The starting design was an antibody Fv modelled against a lysine-specific metallo-endopeptidase domain-containing protein from Phyllobacteriaceae, where it lay across several strands and an adjoining helix. All structures and binding outcomes described here were computed by prediction, and none was measured. Residues are numbered sequentially along each chain.

Target sequence: MANTAIAGKNDAEWNPPVRFDHSYAGKLTVIYLPQKQVVTACAKLFSKYGVSATSSLVQRGCAAITGRTSCTVIVIDKTYALATPKAVLRHETGHCNGWAADHPN

Starting design: VH: EVQLVQSGAEVKKPGSSVKVSCKASGGTLSNLRLSWVRQAPGQGLEWMGGIFPFLDVPNYAQKFQGRVTITADESTSTAYMELSSLRSEDTAVYYCAREDDDTLALDIWGQGTLVTVSS VL: NFMLTQPHSVSESPGKTVTISCTRSSGSINRYFLYWYQQRPGSAPTTVIYRGSERPSGVPDRFSGSIDSSSNSASLTISGLKTEDEADYYCQSVDELLNINVFGGGTKLTVL

Predicted complex (target, then binder):
Amino acid sequence: MANTAIAGKNDAEWNPPVRFDHSYAGKLTVIYLPQKQVVTACAKLFSKYGVSATSSLVQRGCAAITGRTSCTVIVIDKTYALATPKAVLRHETGHCNGWAADHPN
Amino acid sequence: EVQLVQSGAEVKKPGSSVKVSCKASGGTLSNLRLSWVRQAPGQGLEWMGGIFPFLDVPNYAQKFQGRVTITADESTSTAYMELSSLRSEDTAVYYCAREDDDTLALDIWGQGTLVTVSS
Amino acid sequence: NFMLTQPHSVSESPGKTVTISCTRSSGSINRYFLYWYQQRPGSAPTTVIYRGSERPSGVPDRFSGSIDSSSNSASLTISGLKTEDEADYYCQSVDELLNINVFGGGTKLTVL
């Protein structure tokens, strides 16, 4: 019987590069939603702020710069496709810290 | 310049509900979040909840969860706060307040709505 | 969640300086989510400090804010006190994980 993947291991694969992997120096607004609502909410966020499609794979979450020192993230409220809400929050915070949408190293 | 104009004072009986409106003029309700804050006579400010109008997603302080409903209608630039199962302790001035997009400070406040709950 | 504790009242004479403290009970104080509001009787609050230390346009430079990380507290300092500074003052912060706003209990400033 296959062992359930350890959330910490899968979570680490979501993490941004170290240079972006830190607390946001500004106002971080975090919005948790059921996965069914995340894609639509992310589309509304990007349209309103006109800035970045931080991921074409917004099925788990997204981030947008909402002011000079303000960033808003949308995050799944439950684990989806082996990504925990905590891992998604950490990932999207990386985008707030300057990590580009195509996830360069 | 944006102004928030609230509905008028109300007198309610215990066990009833009240719905306070908050209309933005000269702009939109908020680009990010609009909050509701109350102040009982002689007491401090108490945050009740808020809404992200463009998402239609409310969030509530735990104390009010289950009794408060916050909604927004962007087409009319109006938000609503409904508080149910009123008690005398709910006698307060109720404010709507807009978060600044950059600082998140509550920088524009409505004039307040007095709700008196008495039997 | 956390609490913000303020002294209930402070008083001082015109021309003097007063400091109002705001202590966070748990979690670290975050300057980006630290605000001060002034409320005069019968009026809605107005912002006097945001980002822990910055003033909105129109707020006199005798109002200043600071953060002391070691005591996990913020302070509002008003120098050159005027009788018009007599008001209630509230600090406010945010529980970032829950997106809930938290107000301090408020401080009544009396200028004698």

Heavy-chain CDR-H2 supplied a hydrophobic patch, with F52 and V57 on target strand residues T29, I31 and L33, and F54 and L55 along the helix. Heavy-chain CDR-H3 reached target K27 and R68. Light-chain CDR-L1 covered target A25 to L28, and light-chain R51 hydrogen-bonded to target T69.

The first mutant carried light-chain N99→L, at a CDR-L3 asparagine that grazed target T29 and V30. With this replacement applied, predicted binding was greatly reduced. The mutant could not be placed reliably, so no new contacts could explain the loss.

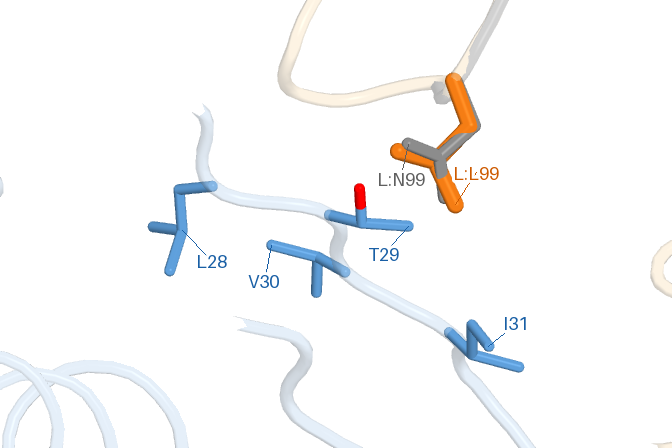
Light-chain N99→L is laid onto the incumbent's pose near target L28, T29, V30 and I31, with the old side chain gray, the new one orange and target residues blue. Throughout, dashed lines are the polar contacts of just the one model drawn; the text follows the consensus of the predictions, so the two can differ.

Light-chain Y32→G removed a CDR-L1 ring that rested on target A25 and G26. When it was tried, modelled binding dropped, and the pose became uncertain. Such small target residues leave the backbone accessible, and a flat ring plausibly suited that surface.

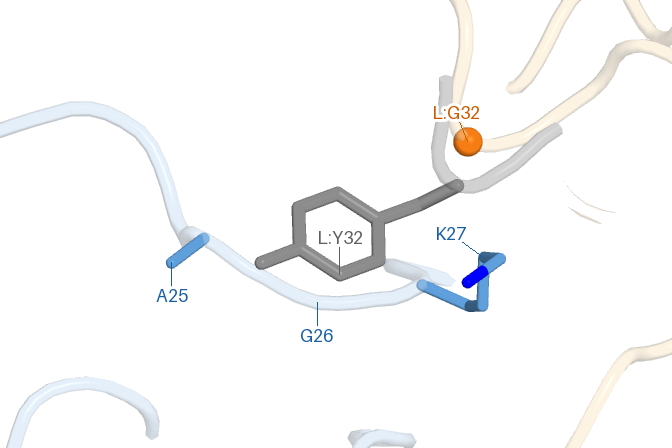
Light-chain Y32→G is shown with target A25, G26 and K27.

Heavy-chain S30→G altered a CDR-H1 serine in marginal contact with target K48. In terms of predicted binding, it was a step backward from the incumbent. No dependable pose emerged, although glycine may have loosened the loop.

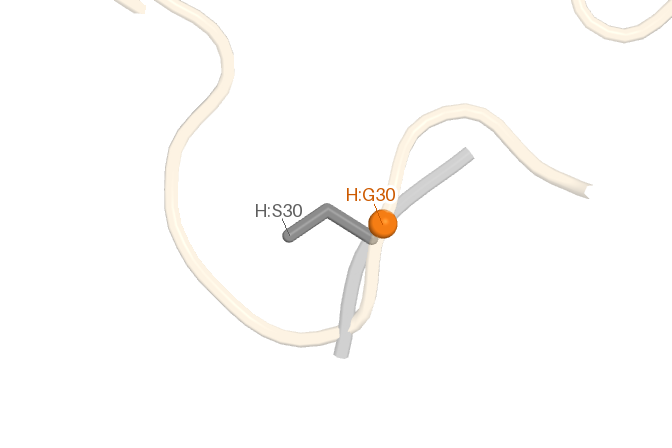
Heavy-chain S30→G is shown with no target residue near enough to draw.

Heavy-chain F54→E, at a ring lying against target K44, L45 and K48, was paired with light-chain Y32→S, over target A25 and G26. Had this mutant been made, its binding would be expected to suffer severely. Its placement was unresolved. Any attraction between glutamate and the lysines apparently failed to offset the removal of two rings.

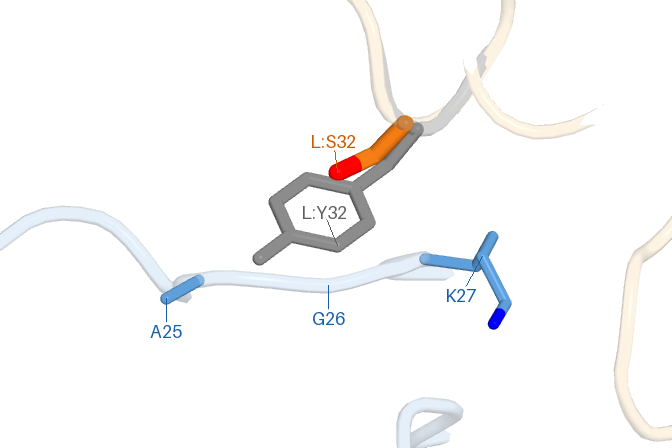
Light-chain Y32→S is laid onto the incumbent's pose near target A25, G26 and K27.

Light-chain Y32→A reduced the tyrosine covering target A25 and G26 to a methyl side chain. With it applied, predicted binding was much weaker, and no clear pose remained. The fall with alanine as well as glycine pointed to the missing side chain more than to added flexibility.

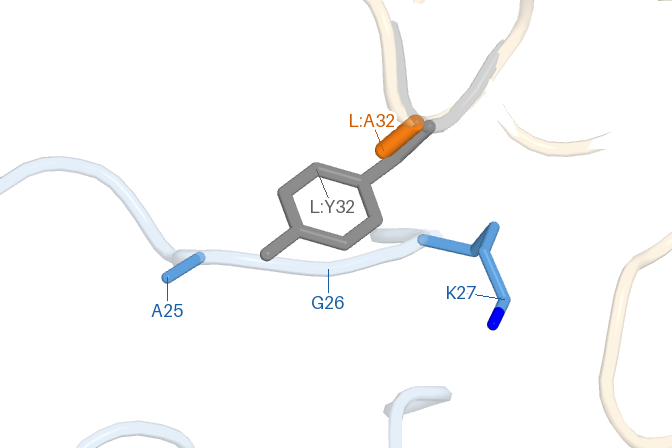
Light-chain Y32→A is laid onto the incumbent's pose beside target A25, G26 and K27.

Light-chain N99→Y put an aromatic ring where asparagine had skimmed target T29 and V30. On testing, modelled binding dropped steeply. The complex was poorly defined, but the site may have had little room for a larger group.

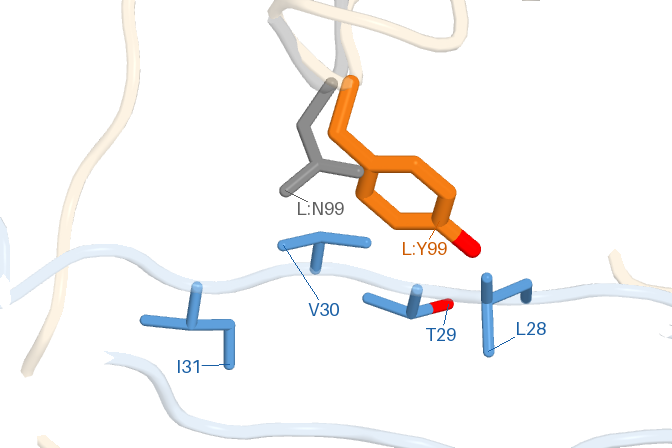
Light-chain N99→Y is overlaid on the incumbent's pose with target L28, T29, V30 and I31.

Heavy-chain F54→H and light-chain Y32→G changed, respectively, the ring on target K44, L45 and K48 and the ring on target A25 and G26. For predicted binding, the pair was a large step backward, with no trustworthy pose. It fared worse than the glycine replacement alone, suggesting that the smaller, more polar histidine was a poor substitute against the helix.

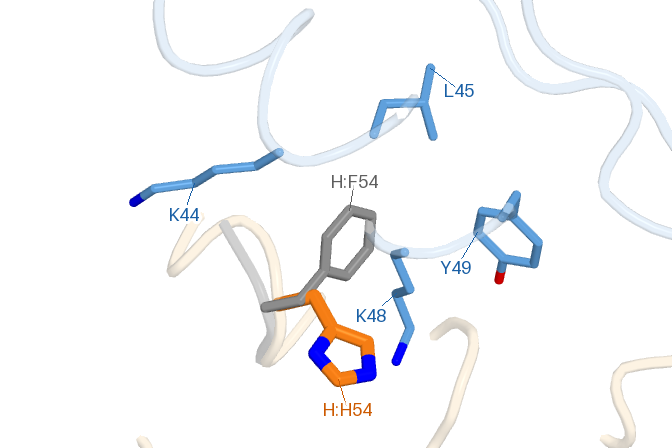
Heavy-chain F54→H is overlaid on the incumbent's pose with target K44, L45, K48 and Y49.

Heavy-chain D102→I replaced a CDR-H3 aspartate that formed a salt bridge with target R68 and hydrogen-bonded to its backbone. Alongside it, light-chain Y32→R replaced the ring on target A25 and G26. Had both been made, binding would have been badly compromised, according to the prediction. New contacts could not be assigned. Both changes made the binder more positive near target K27 and R68, a possible penalty, but their effects were not separated.

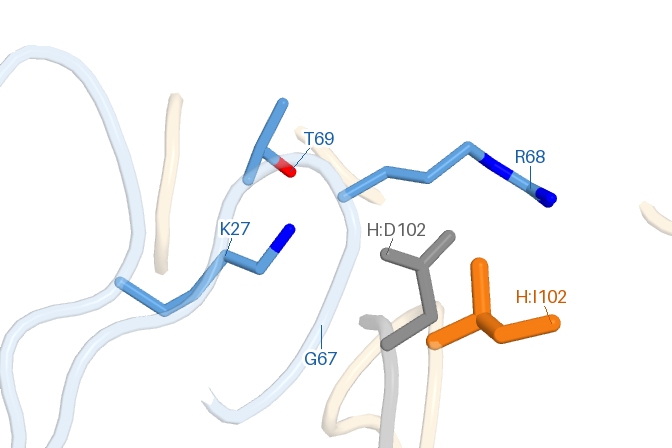
Heavy-chain D102→I is laid onto the incumbent's pose near target K27, G67, R68 and T69.

Light-chain Y32→V exchanged the ring on target A25 and G26 for a short, branched side chain. With valine in place, computed binding was sharply reduced and the pose was indeterminate. Hydrophobicity alone seemed unable to replace the reach and flat face of tyrosine.

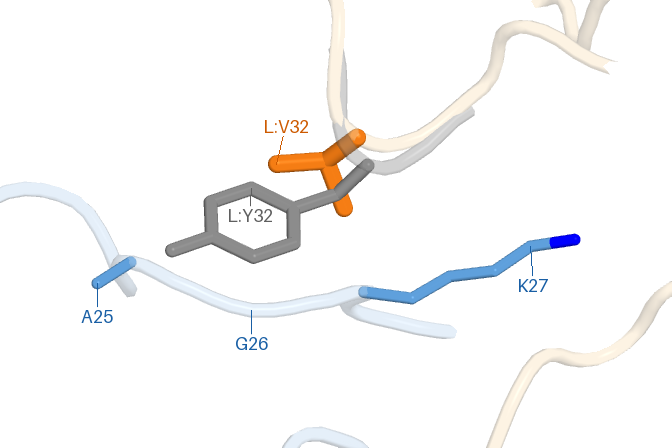
Light-chain Y32→V is shown beside target A25, G26 and K27.

Light-chain N99→I changed the asparagine at the edge of target T29 and V30. When it was tried, modelled binding fell far below that of the incumbent, without a settled pose. Three larger, less polar residues had now failed here, so asparagine may have mattered for its size or for supporting its own loop.

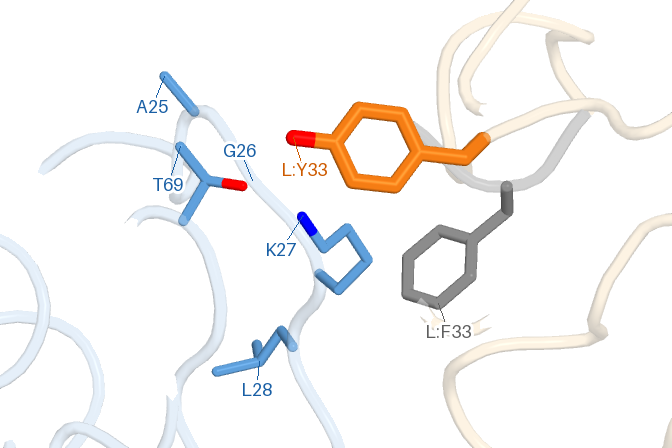
Light-chain N99→I is overlaid on the incumbent's pose with target T29, V30, I31 and Y32.

Heavy-chain L32→F enlarged a CDR-H1 residue that brushed target T29, Y49 and T72, while light-chain F33→Y added a hydroxyl to a ring resting on target K27 and L28.This pair was evaluated just before light-chain N99→I, against the same incumbent. In terms of predicted binding, it was a major step backward. No reliable contacts were obtained, and added bulk at either site could have been responsible.

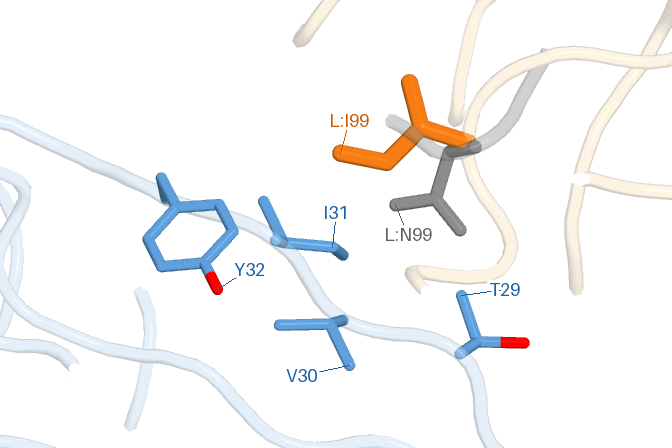
Light-chain N99→I is overlaid here on the incumbent's pose with target T29 to Y32, whereas the preceding close-up, correcting its caption, shows light-chain F33→Y overlaid near target A25 to L28 and T69.

Heavy-chain L32→A shortened the leucine bordering target T29, Y49 and T72, and heavy-chain L104→Y enlarged a CDR-H3 residue lying on target K27. Had these been made, binding would be expected to weaken greatly. The pose was uncertain, leaving both a cavity at the first site and crowding at the second as possible causes.

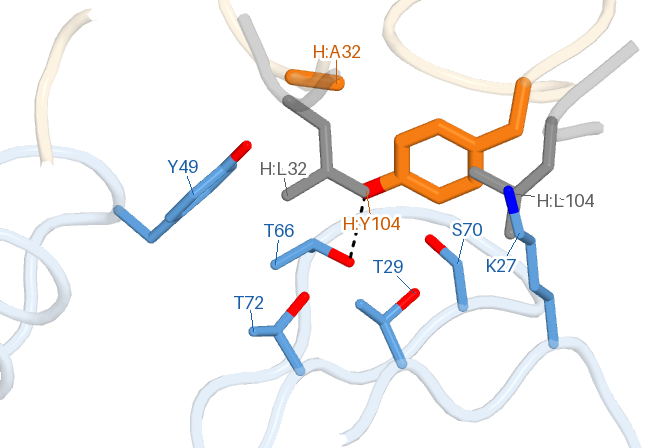
Heavy-chain L104→Y and L32→A are shown with target K27, T29, Y49, T66, S70 and T72.

Heavy-chain N31→S shortened a residue that leaned on target K48 and hydrogen-bonded to it, with a backbone hydrogen bond to target Y49. It came with light-chain F33→T, at the ring on target K27 and L28. With both applied, predicted binding was greatly enhanced, and this mutant became the incumbent. The serine made backbone hydrogen bonds with target K48 and Y49, and the threonine retained contact with K27. Heavy-chain E99 gained a salt bridge to target K27, heavy-chain L104 reached target S70, and light-chain N30 bonded to the backbone of target G26, although heavy-chain D102 lost its bond to the R68 backbone. Smaller side chains may have let the loops settle more closely, but neither replacement could be credited alone.

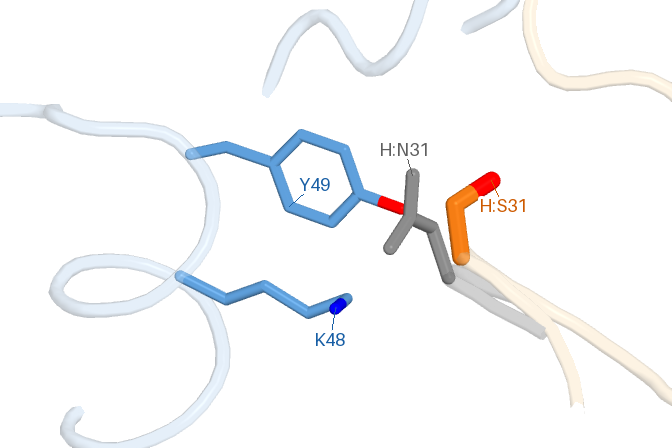
Heavy-chain N31→S is shown with target K48 and Y49.

On this new background, light-chain Y35→I changed a tyrosine that only brushed target K27. When it was tried, modelled binding dropped. Isoleucine made no persistent target contact, and heavy-chain L104 left target S70, while heavy-chain D101 engaged target Y49 and light-chain V94 met K27. The tyrosine may have helped position neighbouring loops, since the contacts alone did not explain the decline.

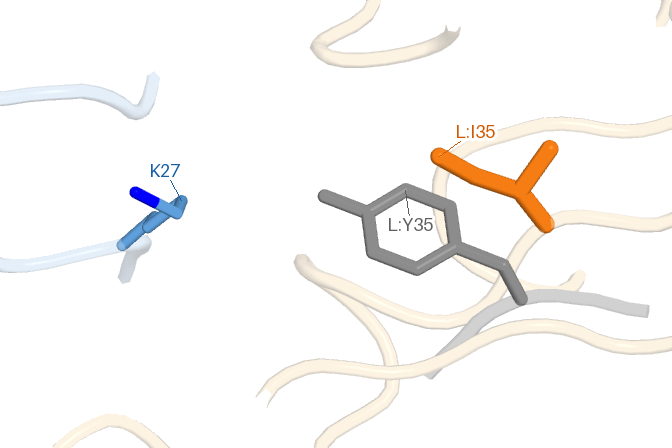
Light-chain Y35→I is shown beside target K27.

Light-chain Y32→Q replaced a ring that now covered target T69 as well as A25 and G26. For predicted binding, it was a step back from the incumbent. Glutamine touched only G26, and light-chain N30 lost its hydrogen bond to that residue's backbone. The ring therefore seemed both to cover the surface and to steady a neighbouring bond.

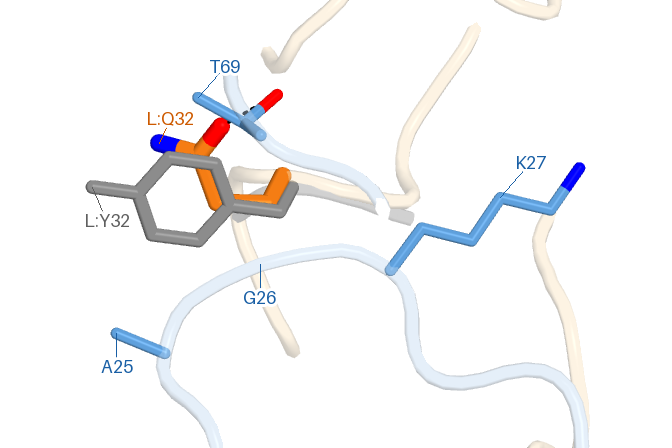
Light-chain Y32→Q is shown with target A25, G26, K27 and T69.

Heavy-chain L104→G removed the side chain lying against target K27 and S70. Had it been made, binding would be expected to improve, and the mutant was carried forward as the incumbent. Glycine scarcely reached K27, but heavy-chain L55 gained contact with target I31, and heavy-chain D101 lay against target Y49 and hydrogen-bonded to it. Target K27 lost its salt bridge with heavy-chain E99, but also its unfavourable proximity to the positive heavy-chain R33. Removing bulk plausibly allowed a better overall seating.

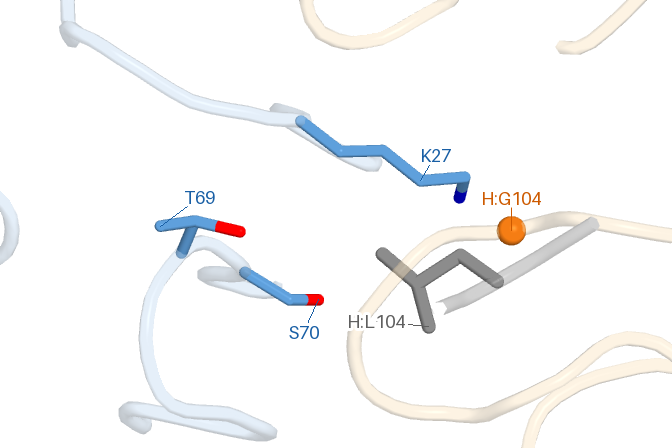
Heavy-chain L104→G is shown with target K27, T69 and S70.

Heavy-chain L34→V, at a residue without lasting target contact, was combined with light-chain Y32→E, at the ring over target A25, G26 and T69. With both applied, predicted binding was reduced. Valine remained out of contact, and glutamate kept A25 and G26 but lost T69. Heavy-chain E99 and D102 formed salt bridges with target K27 and R68, respectively, and D102 added a backbone hydrogen bond with T69. However, light-chain N30 lost its bond to G26, and heavy-chain L55 and D101 no longer packed against target I31 and Y49. The charge pairs apparently did not repay these losses, though the two replacements were not tested separately.

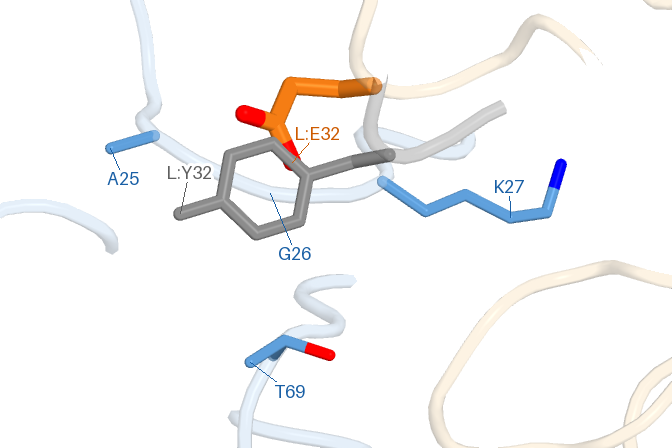
Light-chain Y32→E is shown with target A25, G26, K27 and T69.

The best design overall carried heavy-chain N31→S and L104→G with light-chain F33→T, and was predicted to bind far better than the starting design.

Final design: VH: EVQLVQSGAEVKKPGSSVKVSCKASGGTLSSLRLSWVRQAPGQGLEWMGGIFPFLDVPNYAQKFQGRVTITADESTSTAYMELSSLRSEDTAVYYCAREDDDTGALDIWGQGTLVTVSS VL: NFMLTQPHSVSESPGKTVTISCTRSSGSINRYTLYWYQQRPGSAPTTVIYRGSERPSGVPDRFSGSIDSSSNSASLTISGLKTEDEADYYCQSVDELLNINVFGGGTKLTVL

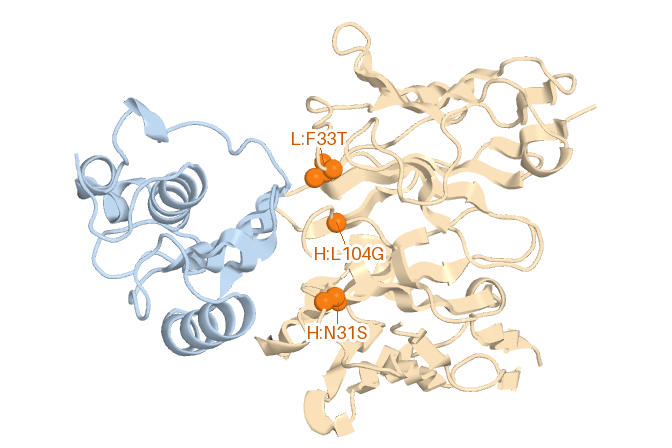
The whole final complex is shown with the target pale blue, the binder pale orange and the side chains that differ from the start as orange spheres.

The predictions favoured a binder that laid hydrophobic heavy-chain residues (L32, F52, F54, L55 and V57) across the target's strands and helix, with light-chain Y32 covering target A25, G26 and T69. Hydrogen bonds completed the interface, from heavy-chain D101 to target Y49 and S70, heavy-chain D102 to target R68 and T69, light-chain N30 to target G26, and light-chain R51 to target T69. Small side chains were preferred at heavy-chain 104 and, as a pair, at heavy-chain 31 and light-chain 33. The predictions disfavoured removing the light-chain Y32 ring or enlarging light-chain N99, and polar replacements of heavy-chain F54 fared poorly in the combinations tried. They also favoured retaining heavy-chain S30 and light-chain Y35 despite their slight contacts. Although this surface was rich in basic residues, close fit appeared to count for more than additional salt bridges.